Target, a macroglobulin domain-containing protein from Dethiobacter alkaliphilus: MQQPIKLSANTNQSSYAAMEAVTVTIYARRNGDPAPSEQISLAVFRPTGTRTYRTKVHTDKNGICHTVFHLDARDITGSYSVEARASDGSLALTSFLVI

Starting design, a 72-residue minibinder: QSEAVRVQKEIQAFIPEFEKEEGIKLNKVETGNVFPAVAAEVQEKGSPLSPAEVKRATRDAVREAKRRRAAQ

The two are predicted to dock like this:
């Protein structure tokens, strides 16, 4: 009986200007302990709902992974959403603003 | 369809109902704060919220916006 993965996700800033780099950090724990070597699927969505970024990353020995992507000229202002999903279906959401 | 996109669409659909219920019109900043409040519940649950859970969380966020405005 394996405990579910508990995810949290955040970005290094709450808001960004156009063309800036966005760093997303994801933490994975199982039963309070770091969950290493877990595959995390990450997607970032524009205010329109279209996907601007997607990647798969693995957590390190501390249950942490990072990814960086750049906003481009086509990324409009508004509230962007971030979805992180672990291999067992566990989910975390966060958001950031582009001004 | 992504959970983030579904939740955002449902929030947008629910906000007018709760604005009417509370007698308030959210400004842009207040509207933008609703998704993070709902996302915190997703993070606590660790799995998708039902439409009913999104609705309740949206109501709570609108009520919180009203309380903050009243406290200013």
């Amino acid at each position: 009986m394996q405990q579910p993965i508990k995810l949290s996700a955040n970005t290094n800033q709450s808001s960004y200007a156009a063309m800036e780099a966005v760093t997303v950090t994801i933490y994975a724990r199982r039963n309070g302990d770091p969950a290493p070597s877990e595959q995390i699927s990450l997607a970032v969505f524009r205010p329109t709902g279209t996907r601007t970024y997607r990647t798969k990353v693995h957590t390190d020995k501390n249950g942490i992974c990072h990814t960086v992507f750049h906003l481009d000229a086509r990324d409009i202002t508004g509230s962007y959403s971030v979805e992180a999903r672990a291999s067992d279906g566990s989910l975390a959401l966060t958001s950031f603003l582009v001004i | 369809q992504s959970e983030a996109v579904r939740v955002q669409k449902e929030i947008q659909a629910f906000i007018p109902e709760f604005e009417k219920e509370e007698g308030i019109k959210l400004n842009k900043v207040e509207t933008g704060n609703v998704f993070p409040a709902v996302a915190a519940e997703v993070q606590e649950k660790g799995s998708p919220l039902s439409p009913a859970e999104v609705k309740r969380a949206t109501r709570d966020a609108v009520r919180e916006a009203k309380r903050r405005r009243a406290a200013q």

The site lay mainly on the target's strands, where nonpolar Phe45, Leu91 and Leu93 sat among polar residues such as Lys6, Ser8, Ser81, Glu83 and Ser95. The binder's N-terminus and first helix met target Phe45 and Glu83. Its second helix lay across target Leu93, and the following loop reached target Leu91. All structures and binding outcomes described here were computed, and none was measured experimentally.

The variant carrying Gly46Tyr and Pro48Tyr was annotated as strongly affinity-lowering in the prediction. In the binder's loop, Gly46 had formed a backbone-to-backbone hydrogen bond with target Leu91, while Pro48 packed against the same residue. The variant could not be placed reliably on the target. Glycine permits backbone angles that other residues disfavor, so the tyrosines may have distorted or crowded this turn.

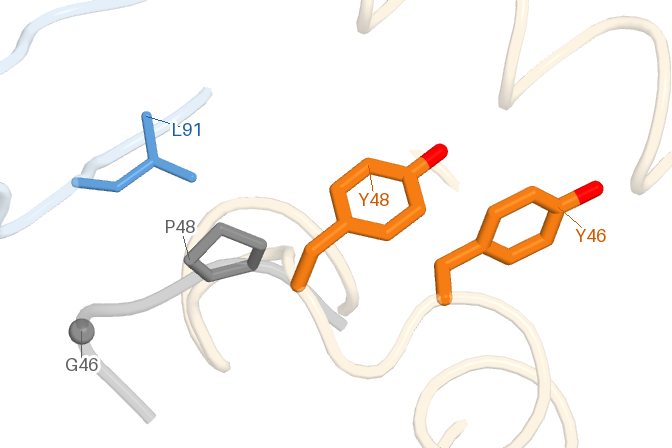
Gly46Tyr and Pro48Tyr laid onto the earlier pose beside target Leu91, with old side chains in gray, new ones in orange and target residues in blue. The close-ups each come from a single predicted structure, whose polar contacts are dashed; the description keeps to bonds found in a majority of the models.

After Ala4Ser and Phe35Leu, the modelled interface was about as stable as before, and the starting design was retained. In the first helix, Ser4 preserved alanine's contacts with target Phe45 and Glu83 and added side-chain hydrogen bonds to target Ser81 and Glu83. In the second, Leu35 lost the ring's contact with target Leu93 but reached target Ser79. Gains and losses may have offset each other.

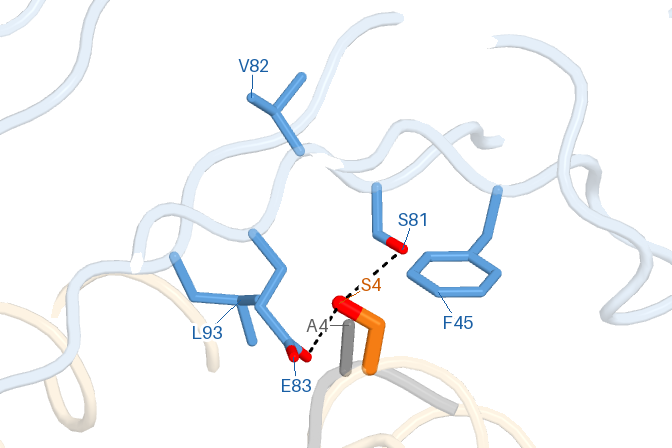
Ala4Ser with target Phe45, Ser81, Glu83 and Leu93.

For Phe35Met with Val42Pro, the predicted call was sharply reduced binding. Both positions lay in the second helix, where Phe35 had covered target Ser81, Leu93 and Ser95, and Val42 had rested on target Leu91 and Leu93. No dependable pose emerged. Proline lacks the amide hydrogen needed within a helix and may have disrupted this one, although a contribution from methionine could not be excluded.

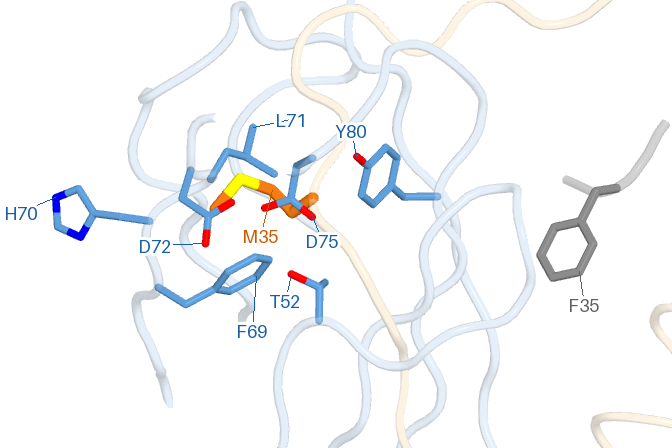
Phe35Met laid onto the earlier pose, with target residues including Phe69, His70, Leu71 and Tyr80.

Bearing Ser2Met and Pro51Asp, the binder was predicted to bind more strongly, and it became the best design so far. Near the N-terminus, Met2 still packed on target Phe45 but gave up serine's hydrogen bond to target Glu83. Position 51, in the third helix, made no consistent target contact before or after. The contacts did not explain the gain, though aspartate near the start of a helix can stabilize it.

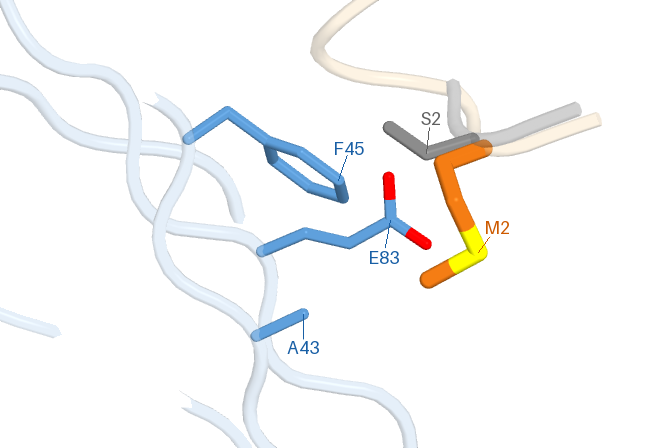
Ser2Met with target Ala43, Phe45 and Glu83.

The Glu3Asp and Val42Met variant, set against the best design so far, was a much weaker binder in the model. Glu3 had packed on target Leu91 while its backbone hydrogen-bonded to target Glu83, and the variant lacked a credible pose. Aspartate retains the charge but is shorter and less suited to a helix. Methionine may also have been too long for valine's place against target Leu91 and Leu93.

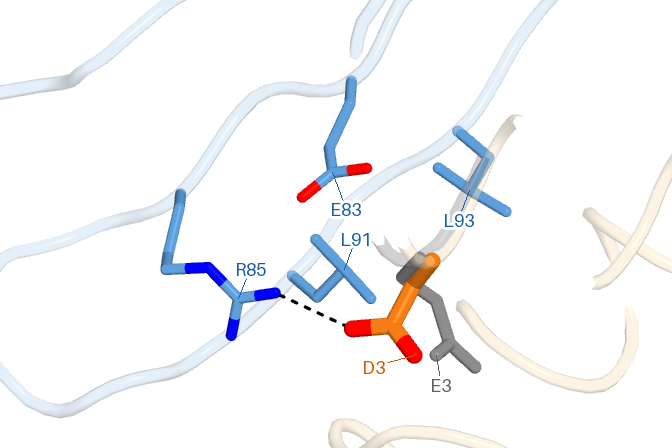
Glu3Asp with target Glu83, Arg85, Leu91 and Leu93.

In silico, affinity declined with Met2Asn and Val42Gln. Asn2 maintained the contact with target Phe45. Gln42 still packed on target Leu91 and Leu93 and even added hydrogen bonds to their backbones. These bonds may not have repaid the cost of burying a polar amide between leucines, but the swap at position 2 could also have been responsible.

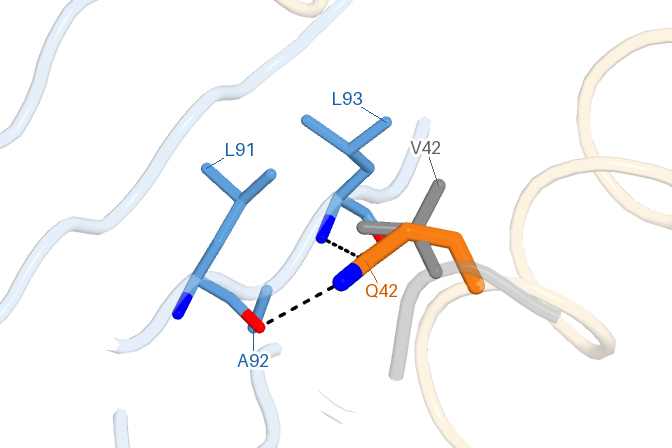
Val42Gln with target Leu91, Ala92 and Leu93.

The combination of Glu3Gly and Val5Ile was annotated by prediction as strongly affinity-lowering. Ile5 contacted target Phe45 and Gly49, as valine had. Gly3, however, lost both the packing on target Leu91 and the backbone bond to target Glu83, and binder Met2 left target Phe45. New hydrogen bonds from binder Gln1 and Gln8 did not compensate. A flexible glycine may have loosened the start of the helix.

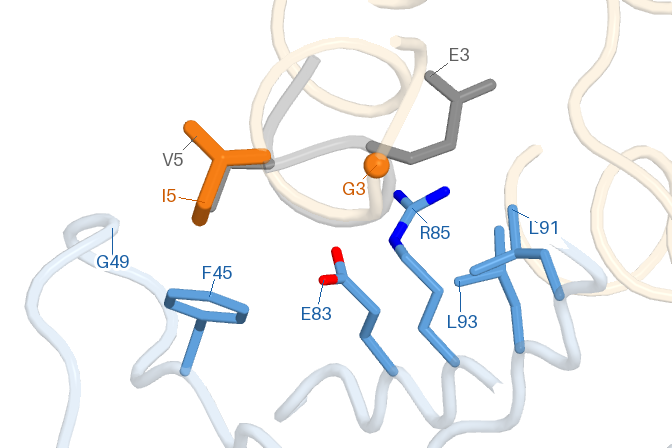
Glu3Gly and Val5Ile with target Phe45, Gly49, Glu83, Arg85, Leu91 and Leu93.

With Phe35Leu and Pro48Ile, the computed interface was less stable. Leu35 retained target Ser81 and Ser95 but lost target Leu93 and Thr94, while Ile48 only grazed target Leu91, against which proline had packed. Binder Gln8 and Gln43 gained hydrogen bonds. Because Leu35 had already appeared in a variant with little net change, the decline could not simply be assigned to loss of the aromatic ring.

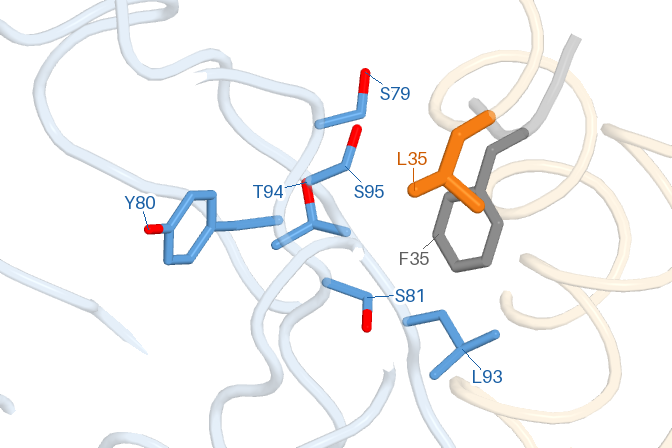
Phe35Leu with target Ser79, Ser81, Leu93, Thr94 and Ser95.

The prediction for Ala39Arg with Gln43Arg was a large loss of binding. On the contact face of the second helix, Ala39 had sat against target Leu93 and Gln43 against target Ser8. No convincing complex was obtained. A space that fitted a methyl group probably offered little room for arginine, and the added positive charges may have been unwelcome near target Lys6.

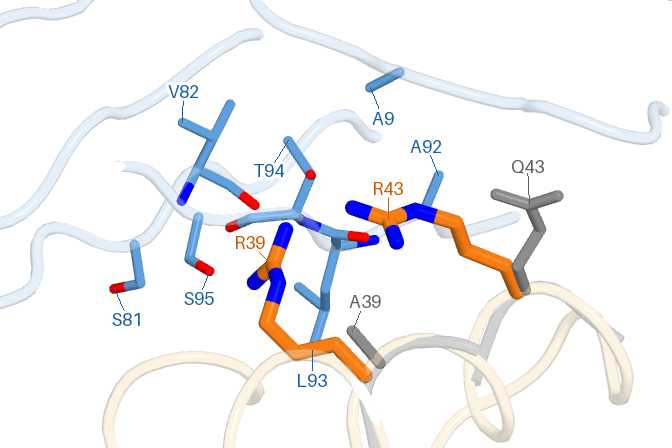
Ala39Arg and Gln43Arg laid onto the earlier pose, with target Ala9, Ala92, Leu93, Thr94 and Ser95.

Carrying Ala4Pro and Glu44Asp, the binder was expected to bind far less strongly. Pro4 touched more of the target than alanine had, including Ser81 and Leu93, but lost the backbone hydrogen bond to target Glu83. Asp44, in the second helix, preserved the backbone bond to target Lys6. Since proline cannot donate a backbone hydrogen bond, the result suggested that this anchor mattered more than the added packing, though neither swap was tested alone.

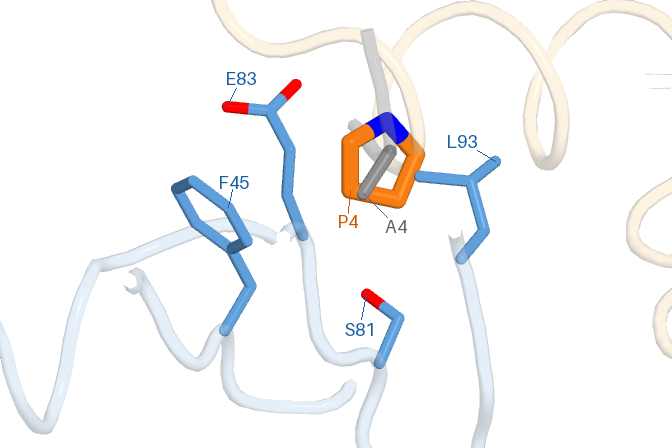
Ala4Pro with target Phe45, Ser81, Glu83 and Leu93.

Compared with the best design so far, the Val5Gln and Glu44Trp variant was a far weaker predicted binder. Val5 had packed on target Phe45 and Gly49, and Glu44 had bonded to target Lys6 through its backbone. The variant's position on the target was uncertain. Glutamine may have been too polar for the aromatic patch, while tryptophan added bulk and removed a negative charge near the lysine.

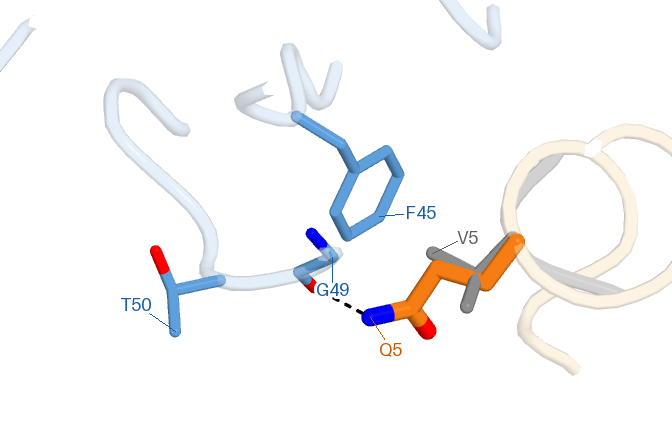
Val5Gln with target Phe45, Gly49 and Thr50.

Calculated affinity fell steeply with Glu3Leu and Gln8Ala. In the first helix, Glu3 had contacted target Glu83 and Leu91, whereas Gln8 had only brushed target Ser79. No reliable binding mode remained. Leucine might have been expected to suit target Leu91, so nonpolar packing alone seemed insufficient here, unless removal of the glutamine caused the loss.

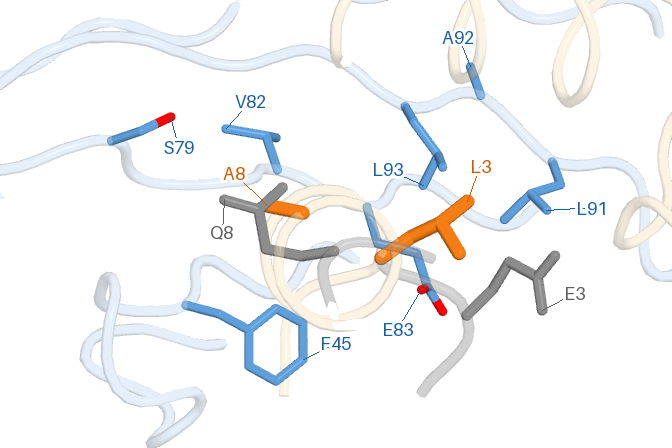
Glu3Leu and Gln8Ala laid onto the earlier pose, with target Phe45, Ser79, Glu83, Leu91 and Leu93.

The variant with Pro36Ala and Pro48Lys was annotated as strongly affinity-enhancing in the model and became the best design so far. Ala36, like proline, scarcely touched target Ser95, and Lys48 largely gave up the contact with target Leu91. Elsewhere, binder Gln8 bonded to the backbone of target Arg46 and packed on target Pro47, and binder Ala4 packed on target Glu83. Binder Met2 lost target Phe45, and binder Phe35 lost target Ser81 and Leu93. Removing the prolines may have let the second helix and its loop relax, reseating the binder.

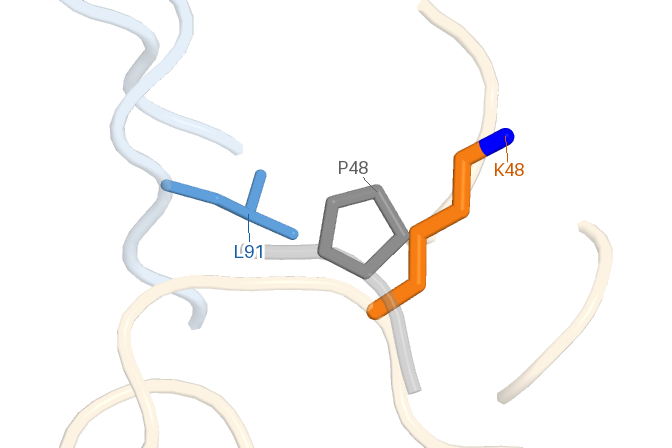
Pro48Lys with target Leu91.

Following Gln8Met and Lys48Pro, the predicted interface was far less stable, with no well-defined pose. Gln8 had been hydrogen-bonding to the backbones of target Arg46 and Ser79, which methionine's side chain could not reproduce. Lys48 had made little contact, but restoring proline may have constrained the loop again. Either change could have undone the new arrangement.

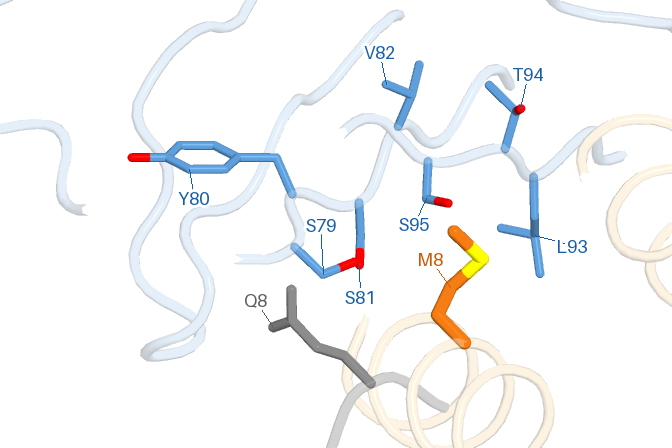
Gln8Met with target Ser79, Tyr80, Ser81 and Leu93.

For Met2Ser with Ala36Gln, the computed call was enhanced binding, and this variant became the best design so far. Met2 had been only marginally in contact with target Glu83, whereas the restored serine packed on target Phe45. Gln36 reached further than alanine, packing on target Ser95 and hydrogen-bonding to its backbone. A long, neutral polar side chain plausibly suited this strand, although the two swaps shared the credit.

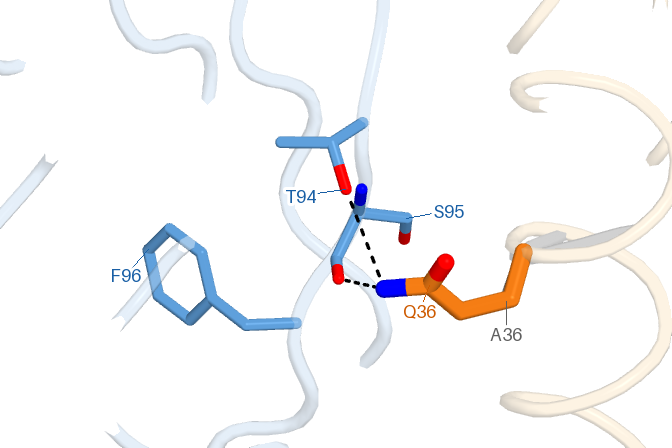
Ala36Gln with target Thr94, Ser95 and Phe96.

With Ser2Ile and Phe35Trp, the binder was predicted to bind much less strongly. Ile2 stayed on target Phe45. Trp35 spread over target Ser81, Leu93, Thr94 and Ser95, whereas phenylalanine had by then packed only on target Ser79. Binder Gln36 gained a hydrogen bond to target Ser95 but lost its packing there, and binder Ala4 and Ala39 lost packing on target Glu83 and Thr94, respectively. The larger ring may have displaced its neighbors.

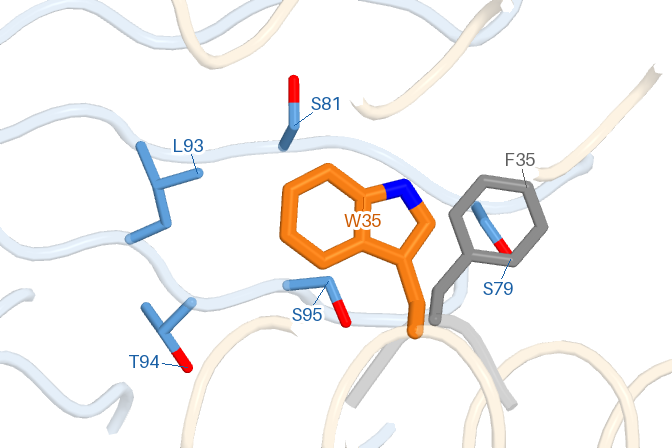
Phe35Trp with target Ser79, Ser81, Leu93, Thr94 and Ser95.

The best design overall was the one produced by Met2Ser and Ala36Gln. It differed from the start by Pro36Gln, Pro48Lys and Pro51Asp, had a confidently modelled interface, and was predicted to bind far more strongly.

Final design: QSEAVRVQKEIQAFIPEFEKEEGIKLNKVETGNVFQAVAAEVQEKGSKLSDAEVKRATRDAVREAKRRRAAQ

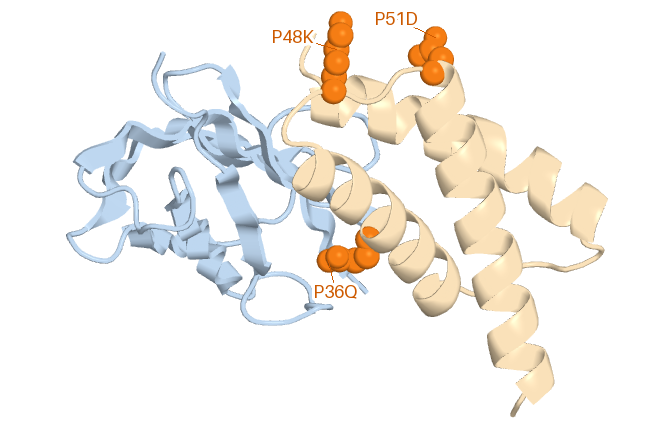
The final complex, with the target in pale blue, the binder in pale orange and side chains that differ from the start as orange spheres.

Taken together, the predictions favored compact side chains on the target's nonpolar patches: binder Ala4 and Val5 against target Phe45, Ala39 against target Leu93, and Val42 against target Leu91 and Leu93. They also favored preserving backbone hydrogen bonds, from binder Glu3 and Ala4 to target Glu83, from Gln43 and Glu44 to target Lys6, and from Gly46 to target Leu91. Around this core, glutamines at binder positions 8, 12, 36 and 43 bonded to the target's backbone, at Arg46 and Ser79, Pro47, Ser95 and Ala9, respectively.

Because swaps were always paired, preferences at single positions remained inferences. Every variant that replaced binder Glu3, Val5, Gln8 or Val42 fared worse, and no replacement of Phe35 accompanied a gain. The predictions argued against proline at binder positions 4 and 42, favored replacing it at 36, 48 and 51, and disfavored very bulky residues at 35, 39, 44 and 46. Additional contacts at a swapped residue were a poor guide, and the modelled target generally preferred a close fit that left the backbone hydrogen bonds intact.